The target is a DUF1040 family protein from Herbaspirillum sp. SJZ107, possibly a single domain of it.

Target sequence: MPTMRDPARIDEVLKLLREVWTLEPDLRLGQLIYNAARISEPGLSDVFSIEDSSLYKGLARYLEQIQVDRSLKPTNE

Starting nanobody, numbered sequentially along the chain: EVQLVESGGGLVQAGGSLRLSCAASGFTSNRQFNYWYRQAPGKEREWVAAIDVAGSFDYADSVKGRFTISRDNSKNTVYLQMNSLKPEDTAVYYCNVLELPPGELPKQYWGQGTQVTVSS

A model of the two together, with the target as the first chain:
Amino acid sequence: MPTMRDPARIDEVLKLLREVWTLEPDLRLGQLIYNAARISEPGLSDVFSIEDSSLYKGLARYLEQIQVDRSLKPTNE
Amino acid sequence: EVQLVESGGGLVQAGGSLRLSCAASGFTSNRQFNYWYRQAPGKEREWVAAIDVAGSFDYADSVKGRFTISRDNSKNTVYLQMNSLKPEDTAVYYCNVLELPPGELPKQYWGQGTQVTVSS
């Protein structure tokens, strides 16, 4: 029987998810996943159908956005 | 208040070019994801391109190689350079921003739209 999805993706996705969530620890995991899904698929009505590759893209863009936001506010005033 | 102001639409012959702009104001965070959508008469609104403050971008298959999205962070303005226009690109083009404020629900903002008409 064919393997539907590569198990090696699990570690890659979880590593990125952990990285984003560590920077946004006040988000519940479901919020984080939903936000990442919305970034990669803006018309998304639910997260059930999102492919892991699309979610990975959303997480990567989320991380970059957070890092840019933090660099644009380097001091507390 | 948040405002999105589109400009640059118009009438152009097939094969021509237009550059759309979306000037944004009133945001208090840099957690913004910018999109262009379009809607042709009688059709569903469709996603065209995306860019964020970090400079990451993506395109719908139907416009890859012809359209280029870009962002000037100093002006908080997003551009859509449209080259090699086809009659099927005729639509109202909408600027859209998804804002993800820390600890809040996502917020979505739309511009009023700008008409692009490509004559054959």

All structures and binding outcomes here were predicted by computer, and none was measured.

## Design 1: S56G

The modelled interface after S56G was plausibly as stable as before. In CDR2, S56 had rested against target R61 and hydrogen-bonded to target E64, whereas glycine only grazed R61. The serine's contacts apparently added little, and the starting nanobody remained the current lead.

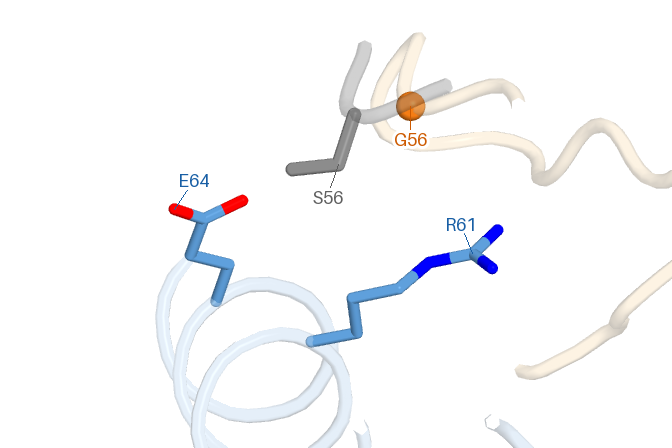
S56G beside target R61 and E64, with the old side chain in gray, the new one in orange and target residues in blue. Throughout, dashed lines are the polar contacts of just the one model drawn; the text follows the consensus of the predictions, so the two can differ.

## Design 2: S56Q

The S56Q mutation boosted predicted affinity for the target. Glutamine gave up serine's hydrogen bond to target E64, but packed against both R61 and E64 and hydrogen-bonded to the R61 backbone. Its longer side chain probably covered this helix better. This design became the current lead.

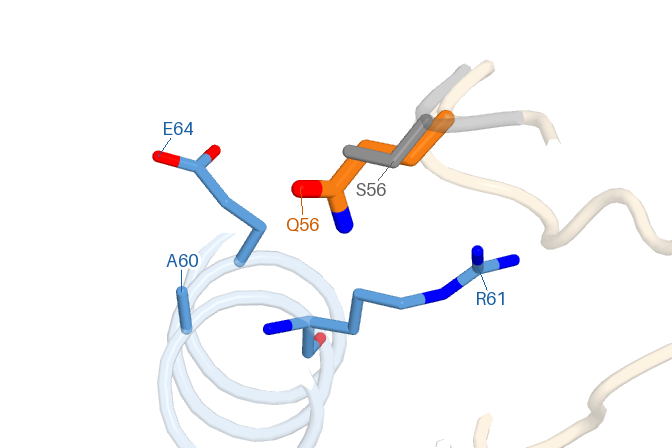
S56Q with target A60, R61 and E64.

## Design 3: P106V

As I read the prediction, P106V was a large gain for binding. In CDR3, proline had only skimmed target Y34, N35 and R38. Valine packed against Y34 and R38 and formed a backbone hydrogen bond to N35.

Unlike proline, valine has a backbone NH and permits more backbone shapes, which may have let the loop settle onto the target. Consistent with that, binder E104 also gained a backbone hydrogen bond to target N35, and binder L105 reached target Q31. P106V joined S56Q in the current lead.

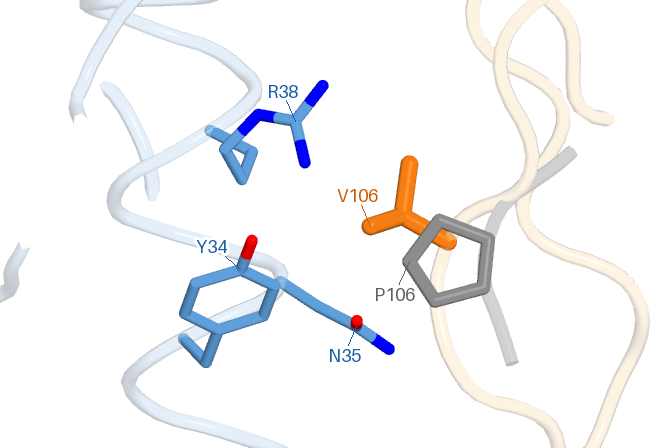
P106V with target Y34, N35 and R38.

## Design 4: D58P

The sequence containing D58P was predicted to bind about as tightly as the current lead. Proline erased this CDR2 position's salt bridges to target K57 and R61. Binder D52 picked up a salt bridge to R61, which may have compensated. The mutation was not kept.

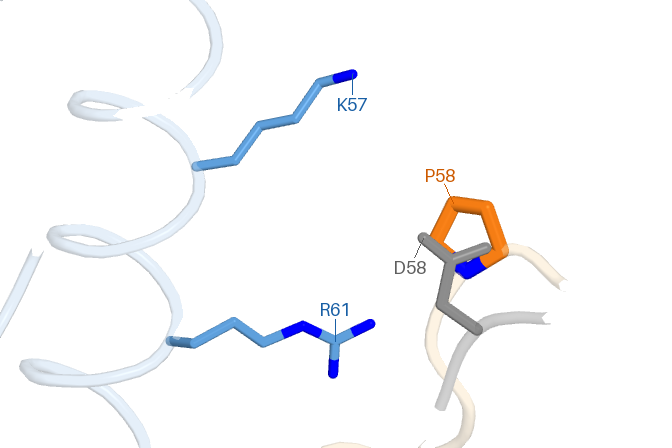
D58P with target K57 and R61.

## Design 5: R31K

In this model, R31K appeared to leave the binder far worse at binding. In CDR1, R31 had formed salt bridges with target E24 and D69 while packing against I66 and D69. With lysine, the binder could not be placed reliably. Positive charge alone seemed insufficient, perhaps because spanning both acids takes arginine's longer reach and broad guanidinium group. R31 stayed.

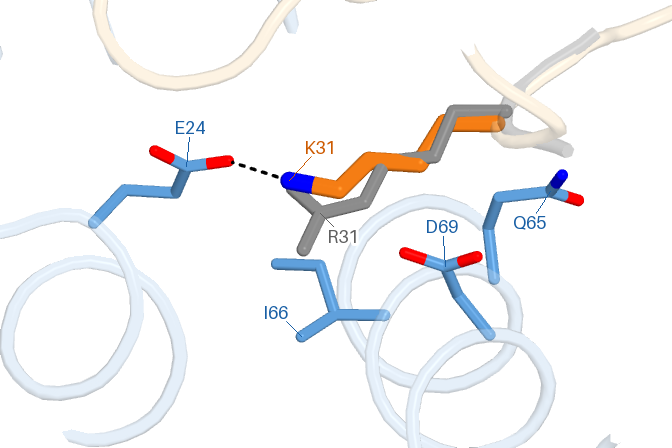
R31K with target E24, Q65, I66 and D69.

## Design 6: R31G and L105A

Applied to the current lead, R31G with L105A strongly disfavored predicted binding. Glycine removed the side chain that had bridged target E24 and D69, and alanine shortened the CDR3 leucine that had touched target Q31 and Y34. No trustworthy binding arrangement emerged. Losing the arginine could have been enough, but the two effects were not separated. Both mutations were dropped.

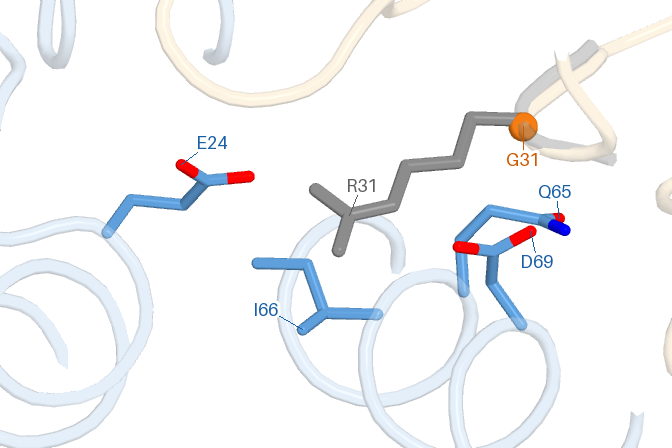
R31G with target E24, Q65, I66 and D69.

## Design 7: R31F

The modelled interface after R31F was plausibly much less stable. The ring found packing against target Y62, Q65 and I66, but could not replace the salt bridges to E24 and D69. Hydrophobic bulk seemed a poor substitute at this acidic site, and the current lead stood.

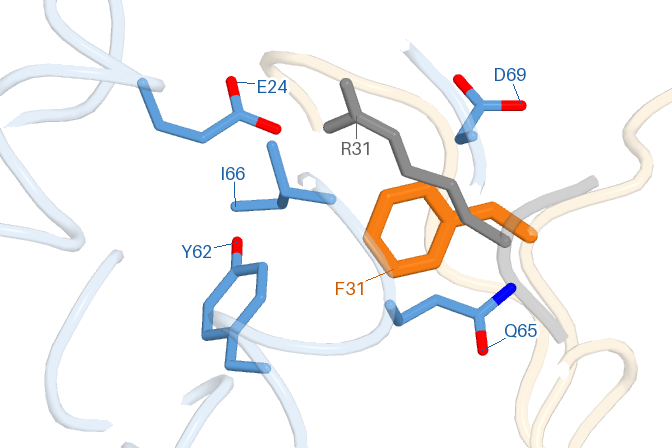
R31F with target E24, Y62, Q65, I66 and D69.

## Design 8: A54Y and L105Q

Together, A54Y and L105Q severely compromised predicted affinity. In CDR2, tyrosine touched the same target residues as alanine, E64 and V68, while nearby binder Q56 lost its hold on target R61 and E64. Glutamine at 105 kept target Y34 but lost Q31. Crowding in CDR2 or added polarity in CDR3 could have been responsible, and neither mutation was kept.

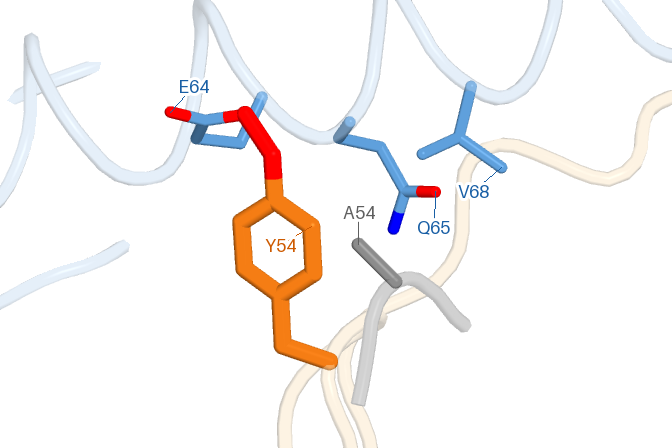
A54Y with target E64, Q65 and V68.

## Design 9: F33G

The way I see the prediction, F33G was a major loss for binding. This CDR1 ring had lain against target I39, R61 and Q65, linking separate helical stretches. Without it, the model found no dependable placement for the binder, suggesting that the ring was an anchor. F33 stayed.

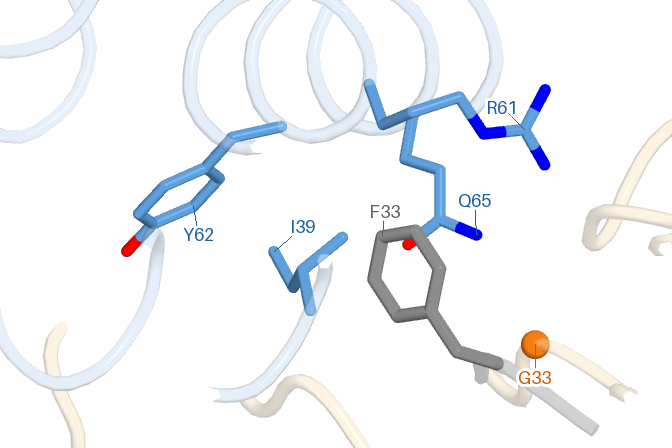
F33G with target I39, R61, Y62 and Q65.

## Design 10: L105Y

The sequence containing L105Y was expected to bind more loosely. Tyrosine kept leucine's contact with target Y34 but not with Q31. A rigid, polar-tipped ring may have fitted less well here, though the contacts alone did not settle the cause. The current lead was unchanged.

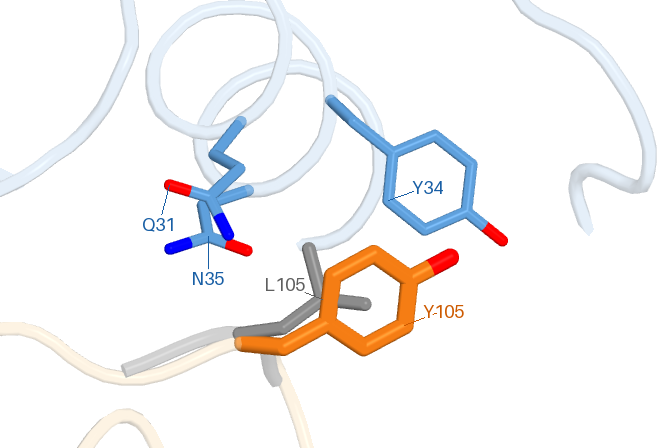
L105Y with target Q31, Y34 and N35.

## Design 11: L98V and L105F

In this model, L98V with L105F left the binder far worse at binding. The shorter valine in CDR3 still met target R38 but no longer reached P42, while phenylalanine kept both of leucine's partners, target Q31 and Y34. Binder Q108 lost its hydrogen bond to target R38, and binder Q56 let go of target R61. The pair may have shifted the fit, but neither could be blamed individually. Both were discarded.

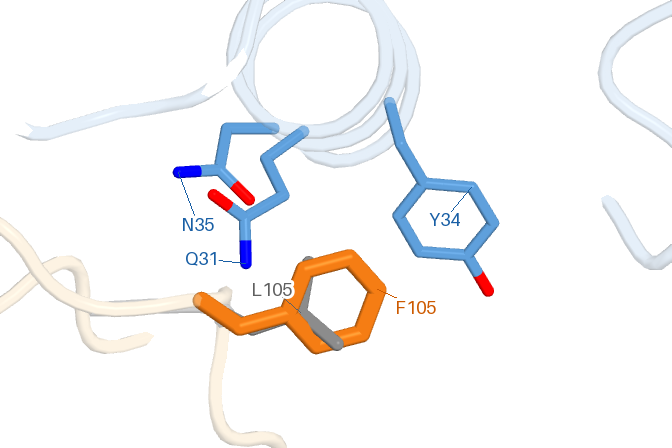
L105F with target Q31, Y34 and N35.

## Design 12: F33Y and G103A

Applied to the current lead, F33Y with G103A sharply disfavored predicted binding. Tyrosine preserved the packing against target I39, R61 and Q65 and added a hydrogen bond to Q65. Alanine in CDR3 kept glycine's backbone hydrogen bond to target E24. These contacts did not explain the loss, though a poorly accommodated hydroxyl or a strained loop might have. The pair was not kept.

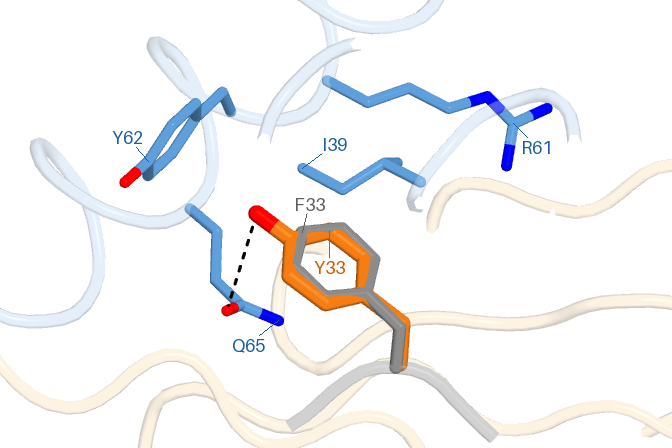
F33Y with target I39, R61, Y62 and Q65.

## Design 13: D52T and G103R

The modelled interface after D52T and G103R was plausibly far less stable. Position 52 in CDR2 only brushed target R61 and Q65 with either side chain. Arginine at 103 kept the backbone hydrogen bond to target E24 and added packing against D26, while binder Q56 lost target R61. The loop may need glycine's flexibility, but G103 was not replaced on its own. The current lead stood.

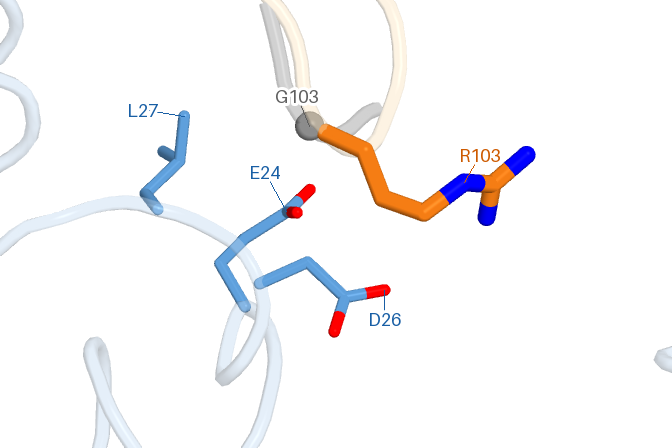
G103R with target E24, D26 and L27.

## Design 14: L98H

The L98H mutation spared predicted affinity. Histidine retained leucine's packing against target R38 and P42 and added hydrogen bonds to R38, including its backbone. Meanwhile, binder Q56 lost its hydrogen bond and binder D58 its salt bridge to target R61. Gains and losses may have cancelled, and L98 stayed.

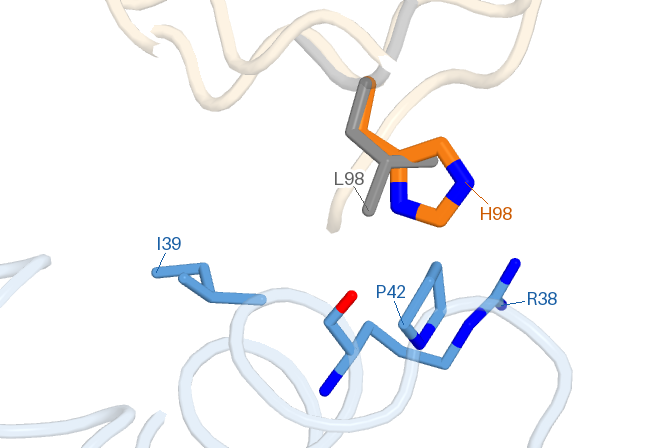
L98H with target R38, I39 and P42.

## Design 15: S29W

By my reading of the model, S29W was a loss for binding. At this CDR1 position, serine and tryptophan alike only grazed target K73, so the large ring gained no useful packing. Binder Q56 lost its hydrogen bond to target R61, but that had also happened in neutral designs, leaving the cause unclear. S29W was dropped.

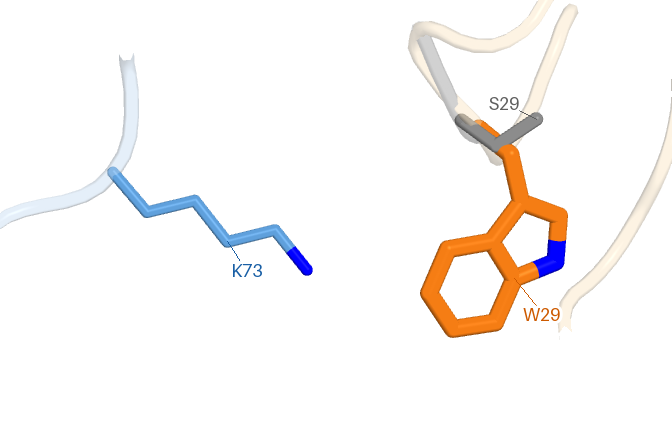
S29W with target K73.

## Design 16: N30V and Q56S

The sequence containing N30V and Q56S was predicted to bind more loosely. In CDR1, position 30 traded contact with target K73 for packing against D69 and a backbone hydrogen bond to Q65. Serine at 56 regained its hydrogen bond to target E64 but gave up glutamine's packing and its bond to R61. Undoing the earlier gain was a likely contributor, although N30V's share was unknown. Neither was kept.

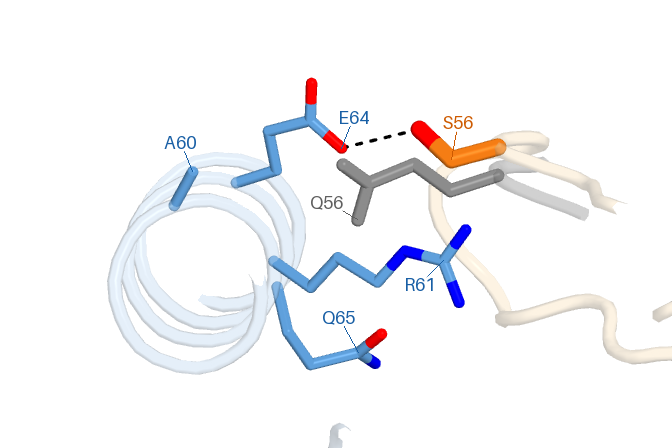
Q56S with target A60, R61, E64 and Q65.

## Design 17: L105I and Q108E

In this model, L105I with Q108E appeared to leave the binder better at binding. Isoleucine kept the contact with target Y34 and lost Q31. Further along CDR3, glutamate turned glutamine's hydrogen bond with target R38 into a salt bridge. Binder Y37, in the framework, took up contact with target P42 as binder L98 released it. The new charge pairing was an appealing explanation, but neither mutation was tested alone. Both entered the current lead.

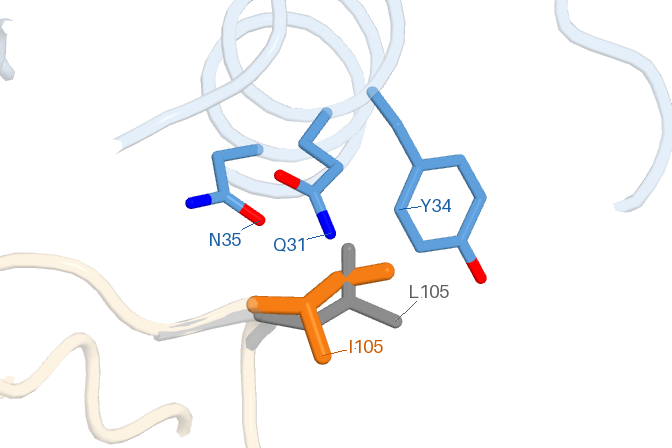
L105I with target Q31, Y34 and N35.

## What the predictions favor

The best design carried S56Q, P106V, L105I and Q108E. It was predicted to bind far better than the starting nanobody, with moderate confidence in the modelled interface.

Final sequence: EVQLVESGGGLVQAGGSLRLSCAASGFTSNRQFNYWYRQAPGKEREWVAAIDVAGQFDYADSVKGRFTISRDNSKNTVYLQMNSLKPEDTAVYYCNVLELPPGEIVKEYWGQGTQVTVSS

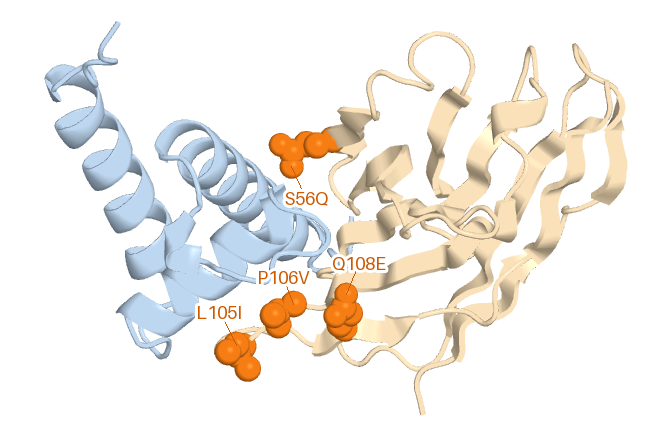
The final complex, with the target in pale blue, the binder in pale orange and side chains that differ from the start as orange spheres.

In CDR1, the predictions favor arginine at 31, spanning target E24 and D69, and phenylalanine at 33, lying against target I39, R61 and Q65. In CDR2, they favor glutamine at 56 to cover target R61 and E64, while the salt bridges of binder D58 appear dispensable.

In CDR3, they favor valine over proline at 106, allowing packing against target Y34 and R38 and a backbone hydrogen bond to N35. An aliphatic residue at 105 against target Y34 and glutamate at 108 opposite target R38 are favored as a pair. Position 98 accepts leucine or histidine. Binder Y35 and L100 also contact target I39, but were never varied.

The predictions argue against replacing binder R31, even with lysine, removing the ring at 33, or placing tryptophan at 29 or tyrosine at 105. More tentatively, since the evidence came from paired mutations, they favor keeping A54 small, G103 as glycine and F33 without a hydroxyl.